Biochemist: A binder has to shield a site's greasy side chains from water without leaving its charged ones short of partners. How does a minibinder manage that on this Streptomyces protein, a DUF6415 family natural product biosynthesis protein?

The target sequence is: MSTTARGIPDAEAGALPIDLAVMREAAARMPAEGGGAPLSDEDLETLRLQLREHLALLVPAVEAAADGLPEGGEARRSARAFVFAARAHLRLGRGDTRLVRLSVVRKLADSVRTLCGHLERMAAS

The starting binder, 65 residues long, is: MRRYLVPRNPSSNTVEAIDLDRNRLALEYDPETGEVLYEDGISAEVVRAAARRIDPEKGYVVIEA

This is the structural model for those sequences.
């Protein structure tokens, strides 16, 4: 008779393994406003690939969570805008010059930090 | 002519344009200082004008230049 389940879902079967602390630590190697230790071109490429792997998990997770938000609401619109930006950044190759390589990695790191924040906020509803 | 994606990116302090045909960063500039950090194939002036036309519901604009 009573089928109402209250509170937090008991199982997230099929949920992707998202570890926000790990993903944020990777992004912290490329701070948003500069700073941070200089990275070799080899380390930049390693970090670029790592951040791309994190975004591959974050993008569908944030998109799925956003689909559960009110249609026409600012929160859903915001989450979808950041997902779109992350997908745009995933199109970028490594870059032909060090200046561009740094910029590409910074954009990926920004996207990882942002999407981690969206997931955390949506989970804390 | 090349196609450029100019996304709204609220997480960044810079304005960017992405070359959709080559999948490369084409422009990045700081809108507060006007400093052009990178420019290859499209000018900051063109991208700035395009960024002003971004529909808030869409969150991006595609331009040809």

Structural biologist: The structures and binding effects here all come from computation, and none from measurement. Each candidate carries substitutions in the binder and is compared with the reference, the best design so far.

Biochemist: What comes of proline 10 to glycine, leucine 25 to aspartate and tyrosine 60 to asparagine?

Structural biologist: The candidate is predicted to bind far worse, and cannot be placed reliably on the target. In the reference, loop residues Pro10 and Tyr60 rest on target Phe82 and Phe84 respectively, and strand residue Leu25 lies against target Lys107. Removing so much nonpolar surface probably hurts, though no single substitution can be blamed.

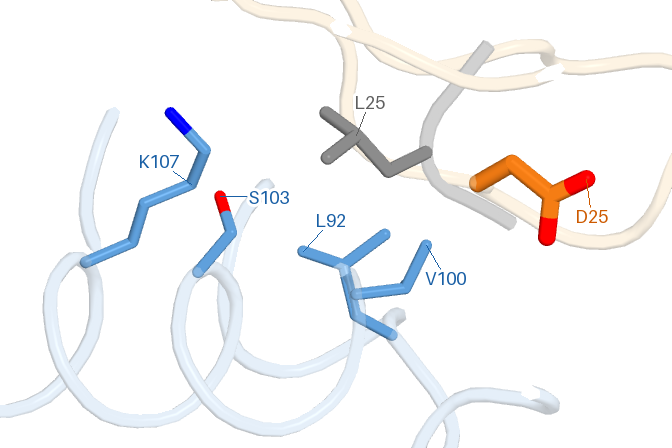
Leucine 25 to aspartate, laid onto the reference pose near target Leu92 and Lys107, with the old side chain gray, the new one orange and target residues blue. Dashes in these pictures mark polar contacts in a single prediction; the text goes by what most predictions agree on, which may be fewer bonds.

Biochemist: And asparagine 9 to aspartate, threonine 14 to arginine and arginine 48 to lysine?

Structural biologist: This outperforms in silico and becomes the reference. On the first strand, Asp9 settles against target Ala85, which asparagine only grazes. Binder Pro10 gains target Ala81, while binder Glu16 loses its packing on target Lys107. Arg14 sits near the like-charged target Arg106, and helical Lys48 makes no lasting contact, so the gain has no clear source.

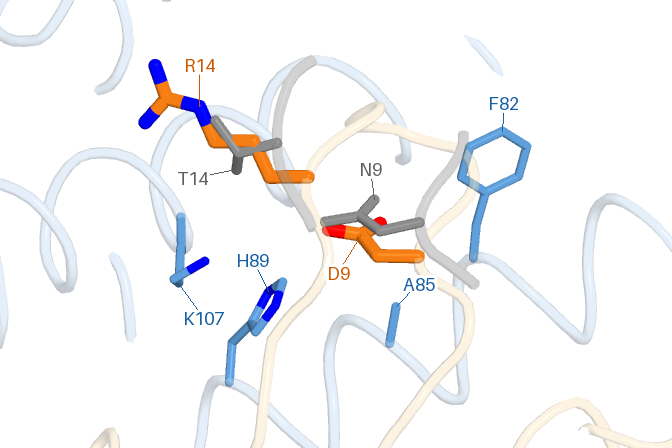
Asparagine 9 to aspartate and threonine 14 to arginine, with target Ala85, His89 and Lys107.

Biochemist: What about serine 11 to valine?

Structural biologist: The predicted effect is positive, and valine is carried forward. This loop position already touches target Phe82 and Thr114, and now reaches Asp110 too. A branched hydrocarbon plausibly suits the aromatic ring better than a hydroxyl does. Elsewhere, binder Pro10 gains target Ala85 and binder Glu16 regains its packing, while the first strand loses some.

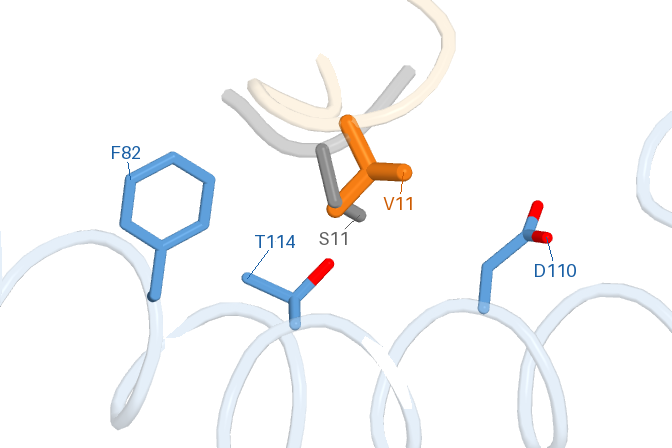
Serine 11 to valine, with target Phe82, Asp110 and Thr114.

Biochemist: Proline 10 to phenylalanine, arginine 24 to glutamine and glutamate 57 to lysine?

Structural biologist: Together they are predicted to be very damaging, leaving no trustworthy pose. Pro10 fits against target Phe82 and Ala85, where a large ring may lack room. Glutamine also removes a charge near target Asp96, and lysine could repel target Arg77, so the cause is uncertain.

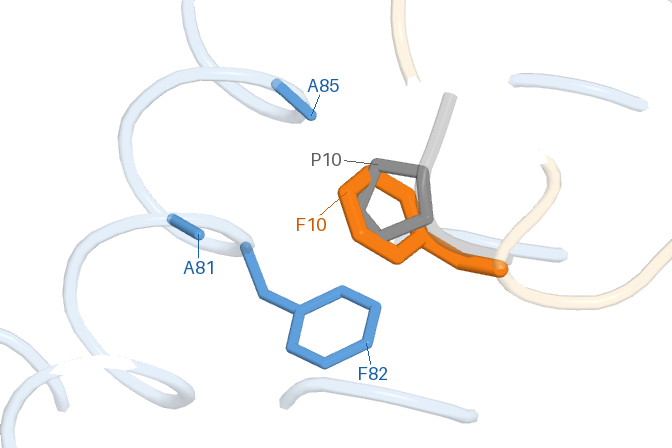
Proline 10 to phenylalanine, with target Ala81, Phe82 and Ala85.

Biochemist: How does proline 7 to phenylalanine fare?

Structural biologist: It is predicted to bind better and joins the reference. Proline on this first strand has no stable contact, whereas Phe7 covers target Phe84, Ala85 and Ala88. The small alanines probably leave a flat nonpolar patch on the helix for the ring. The gain comes despite binder Glu28 losing its hydrogen bond to target Ser103.

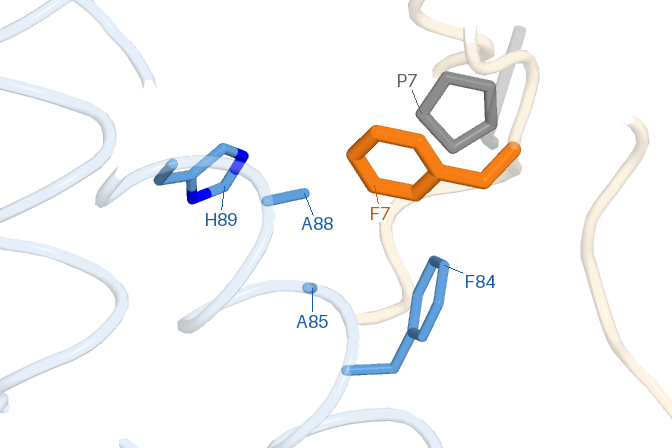
Proline 7 to phenylalanine, with target Phe84, Ala85 and Ala88.

Biochemist: What of valine 11 to alanine, arginine 24 to glutamate and leucine 25 to phenylalanine?

Structural biologist: They are predicted to be tolerated, and the reference stands. Ala11 gives up most of valine's contact, and Glu24 brings a like charge near target Asp96, but Phe25 adds target Leu92 alongside Lys107. Losses and gains may cancel.

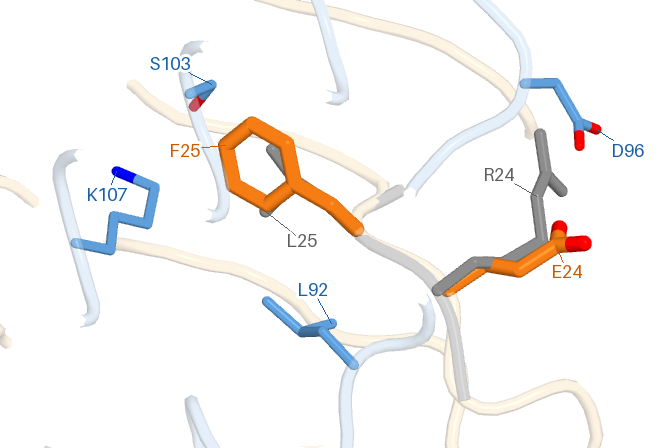
Leucine 25 to phenylalanine and arginine 24 to glutamate, with target Leu92, Asp96 and Lys107.

Biochemist: And leucine 5 to valine, phenylalanine 7 to tryptophan and aspartate 9 to glutamate?

Structural biologist: That candidate underperforms badly in silico. Trp7 and Glu9 both reach target His89, but the shorter Val5 nearly lets go of target Phe84, and the binder's Pro10 and Val11 lose target Ala81 and Thr114 respectively. Extra bulk on the strand may lift the adjoining loop.

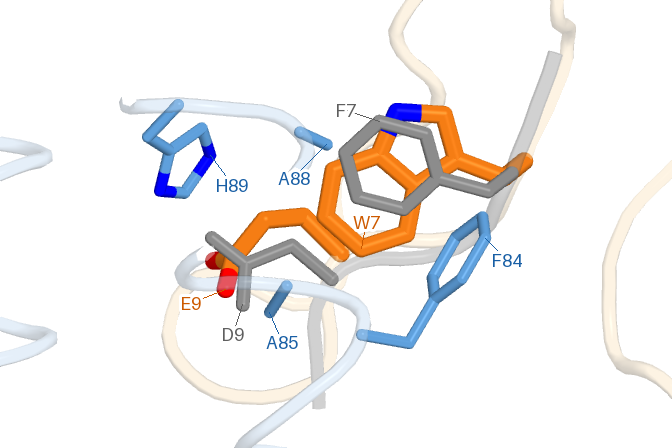
Phenylalanine 7 to tryptophan and aspartate 9 to glutamate, with target Phe84 and His89.

Biochemist: Glutamate 57 to phenylalanine?

Structural biologist: The predicted effect is neutral. Neither side chain holds a contact with the target from this loop. A hydrogen bond appears between binder Asp9 and target His89, without evident benefit.

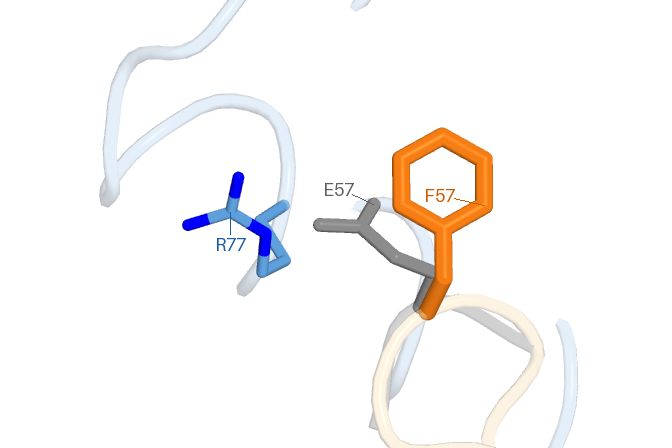
Glutamate 57 to phenylalanine, with target Arg77.

Biochemist: What happens with phenylalanine 7 to tyrosine, glutamate 57 to aspartate and tyrosine 60 to histidine?

Structural biologist: The candidate is about as likely to bind, by the model, so the reference stays. Tyr7 keeps the ring's contacts and adds a hydrogen bond to target His89. His60 still leans on target Phe84, and Asp57 stays free. Preserving both rings' packing may be what counts.

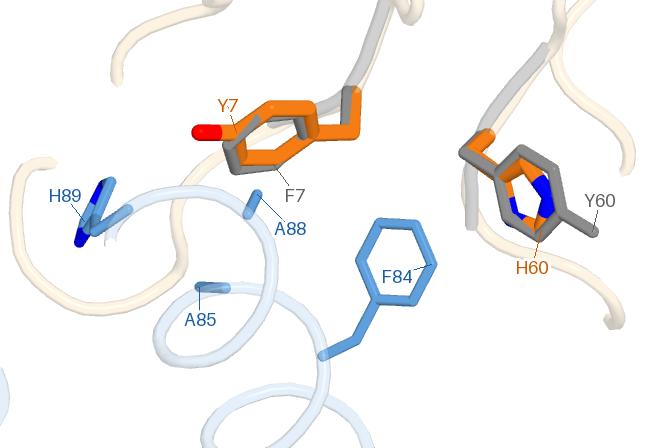
Phenylalanine 7 to tyrosine and tyrosine 60 to histidine, with target Phe84 and His89.

Biochemist: And leucine 25 to methionine?

Structural biologist: It is predicted to be tolerated, but is not kept. The flexible methionine touches target Leu92 and Ser103 as well as Lys107. Leucine seems to cover enough already.

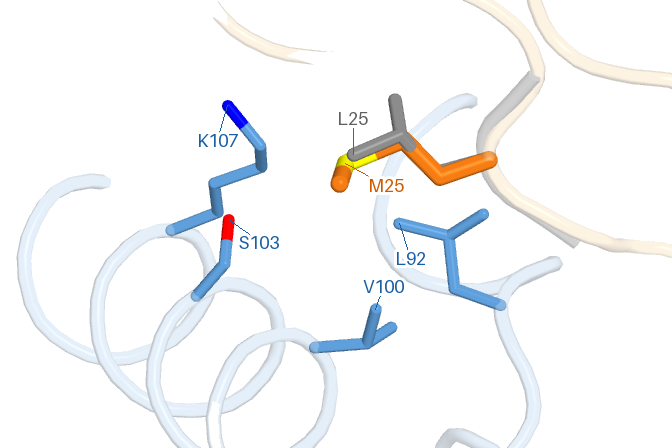
Leucine 25 to methionine, with target Leu92, Ser103 and Lys107.

Biochemist: How about glutamate 16 to tryptophan, leucine 20 to tyrosine and proline 56 to glutamine?

Structural biologist: The predicted effect is strongly negative. From the second strand, Glu16 makes a hydrogen bond with target His89 and a salt bridge with Lys107. Tryptophan spreads over both but replaces neither bond, plausibly a poor trade. Gln56 also loses proline's backbone hydrogen bond to target Arg77, while Tyr20 retains its contacts with target Arg91. The blame may be shared.

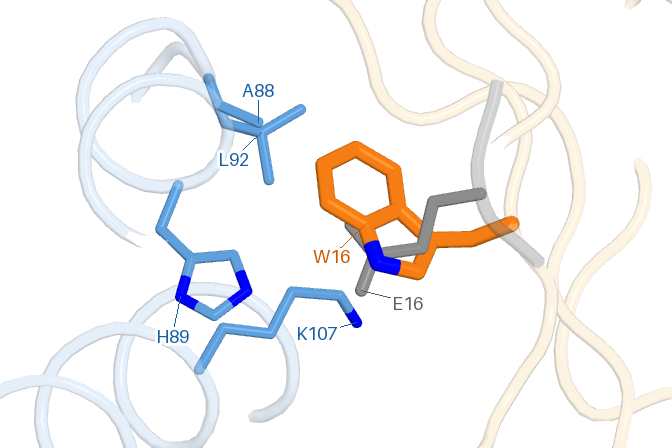
Glutamate 16 to tryptophan, with target Ala88, His89, Leu92 and Lys107.

Biochemist: Leucine 20 to lysine?

Structural biologist: It performs on a par with the reference in silico. This loop residue hydrogen-bonds to target Arg91 through its backbone, which lysine preserves, and lysine's long hydrocarbon stem can presumably pack there as leucine does.

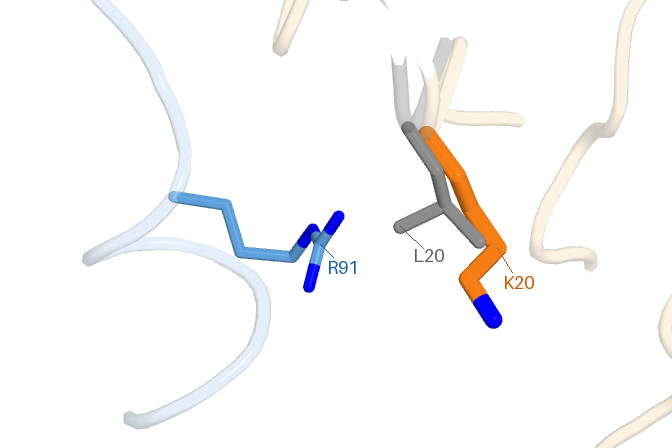
Leucine 20 to lysine, with target Arg91.

Biochemist: What does asparagine 23 to aspartate do?

Structural biologist: Predicted binding is essentially unchanged. On the third strand, a hydrogen bond to target Arg91 becomes a salt bridge, and the backbone pairing with target Gly93 persists. Either side chain can offer the arginine an oxygen, and the charge appears to add little.

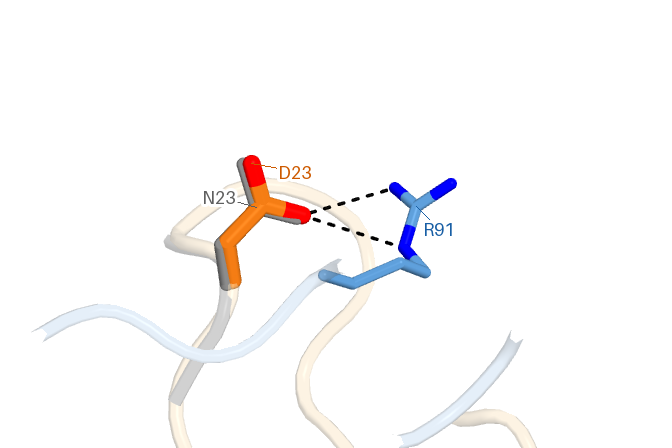
Asparagine 23 to aspartate, with target Arg91.

Biochemist: And valine 11 to arginine?

Structural biologist: It is predicted to be tolerated, and valine stays. Arginine forms a salt bridge with target Asp110 but leaves Phe82 and Thr114, apparently an even exchange of packing for charge pairing.

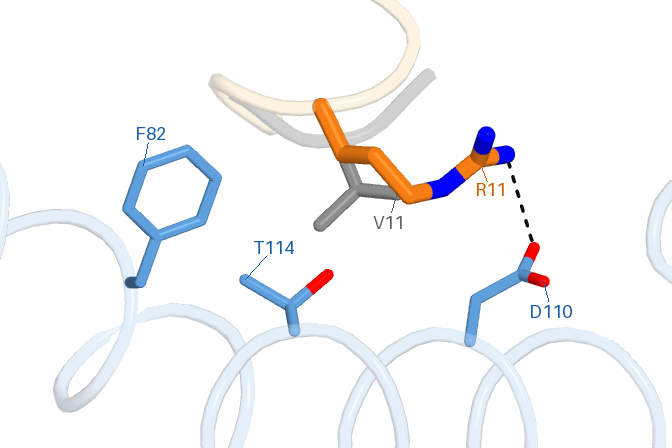
Valine 11 to arginine, with target Phe82, Asp110 and Thr114.

Biochemist: Glutamate 57 to aspartate, by itself?

Structural biologist: The candidate is predicted to bind about equally well. Neither acid engages the target steadily, so shortening it probably matters little.

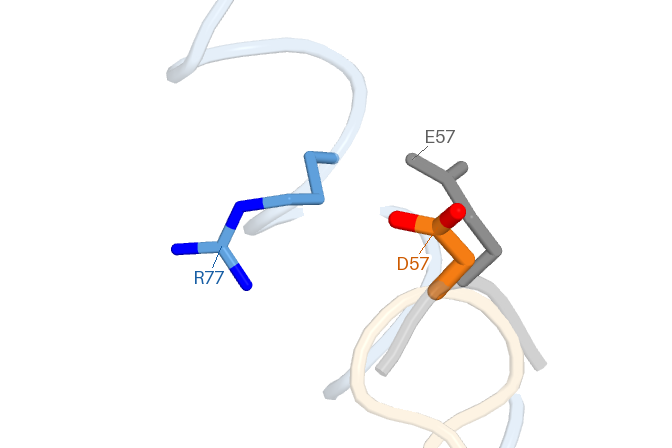
Glutamate 57 to aspartate, with target Arg77.

Biochemist: What about aspartate 9 to leucine, leucine 20 to tyrosine and tyrosine 38 to phenylalanine?

Structural biologist: This is much less likely to bind, by the model. The substituted residues' contacts do not explain it: Leu9 still skims target Ala85 and His89, Tyr20 holds target Arg91, and Phe38 meets target Val100. Binder Val11 does lose target Asp110 and Thr114. Both candidates carrying Tyr20 fare poorly, but neither isolates it.

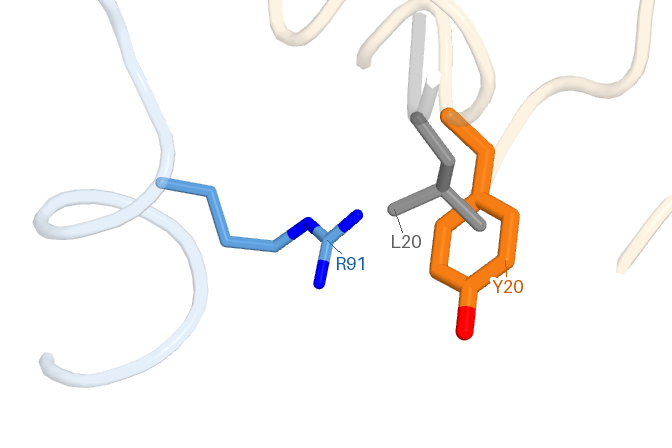
Leucine 20 to tyrosine, with target Arg91.

Biochemist: And phenylalanine 7 to glutamine, proline 10 to tyrosine and isoleucine 18 to tyrosine?

Structural biologist: The combination is predicted to bind far worse, with no dependable binding geometry. The original residues cover the target's nonpolar stretch from Ala81 to Leu92, with binder Ile18 on target Ala88 and Leu92. A polar amide and two bulky phenols probably fit it poorly.

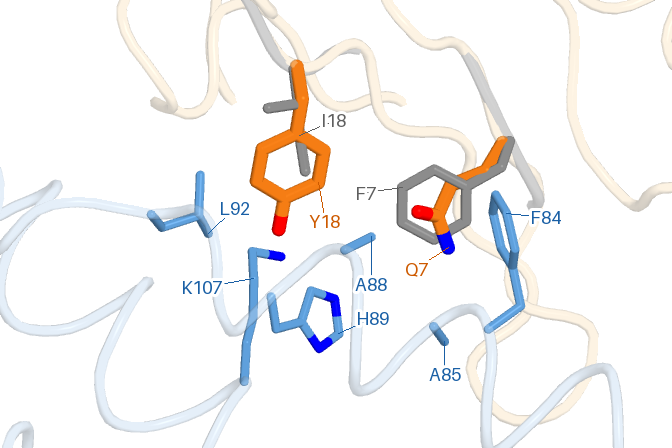
Phenylalanine 7 to glutamine and isoleucine 18 to tyrosine, laid onto the reference pose near target Phe84, Ala88 and Leu92.

Biochemist: How does leucine 5 to isoleucine compare?

Structural biologist: The predicted effect is negligible. Both isomers reach target Phe84 from the first strand, suggesting that either shape serves.

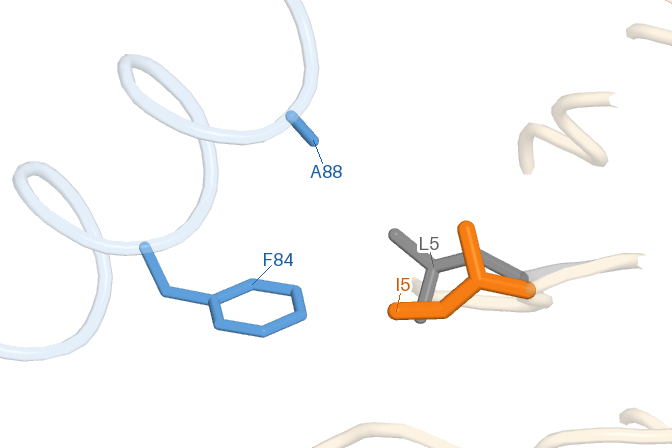
Leucine 5 to isoleucine, with target Phe84 and Ala88.

Biochemist: And asparagine 23 to isoleucine?

Structural biologist: It is predicted to be severely damaging. Isoleucine still touches target Arg91 and keeps the backbone pairing with Gly93, but its side chain cannot accept a hydrogen bond. Binder Leu20 also loses both its backbone bond and its packing with that arginine. Since aspartate is tolerated, an oxygen here probably holds the arginine in place for the binder's loop.

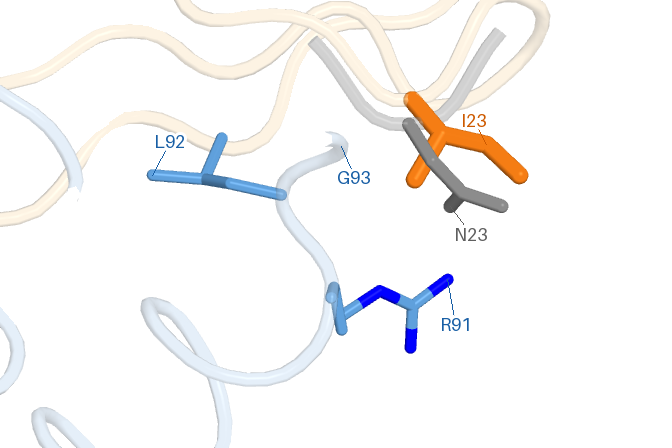
Asparagine 23 to isoleucine, with target Arg91, Leu92 and Gly93.

Biochemist: Which design comes out best overall?

Structural biologist: The one carrying proline 7 to phenylalanine, asparagine 9 to aspartate, serine 11 to valine, threonine 14 to arginine and arginine 48 to lysine. It is predicted to bind far better than the start, with a confidently modelled interface.

Its sequence is: MRRYLVFRDPVSNRVEAIDLDRNRLALEYDPETGEVLYEDGISAEVVKAAARRIDPEKGYVVIEA

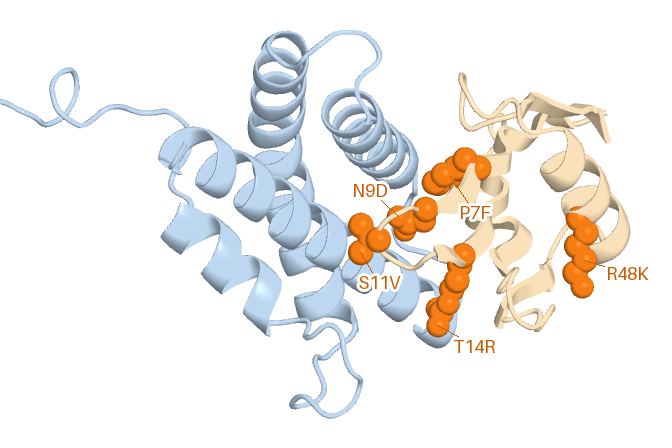
The whole final complex, with the target pale blue, the binder pale orange and side chains that differ from the start as orange spheres.

Biochemist: So what does this target want from a binder?

Structural biologist: The predictions favor nonpolar cover for target Phe82, Phe84 and the nearby alanines. On the binder, that means phenylalanine or perhaps tyrosine at 7, valine over serine at 11, where arginine also serves, and leucine or isoleucine at 5, supported by Pro10, Ile18 and a ring at 60. They also favor oxygen partners for the target's basic residues: binder asparagine or aspartate at 23 for target Arg91, and probably binder Glu16 for target His89 and Lys107. Binder position 25 accepts several hydrophobic side chains, and 57 appears permissive.

The clearest thing they disfavor is losing the hydrogen-bond acceptor at binder position 23. Replacing Pro10, or installing tryptophan at 7 or 16 or tyrosine at 20, also looks risky, though that evidence comes only from combined substitutions.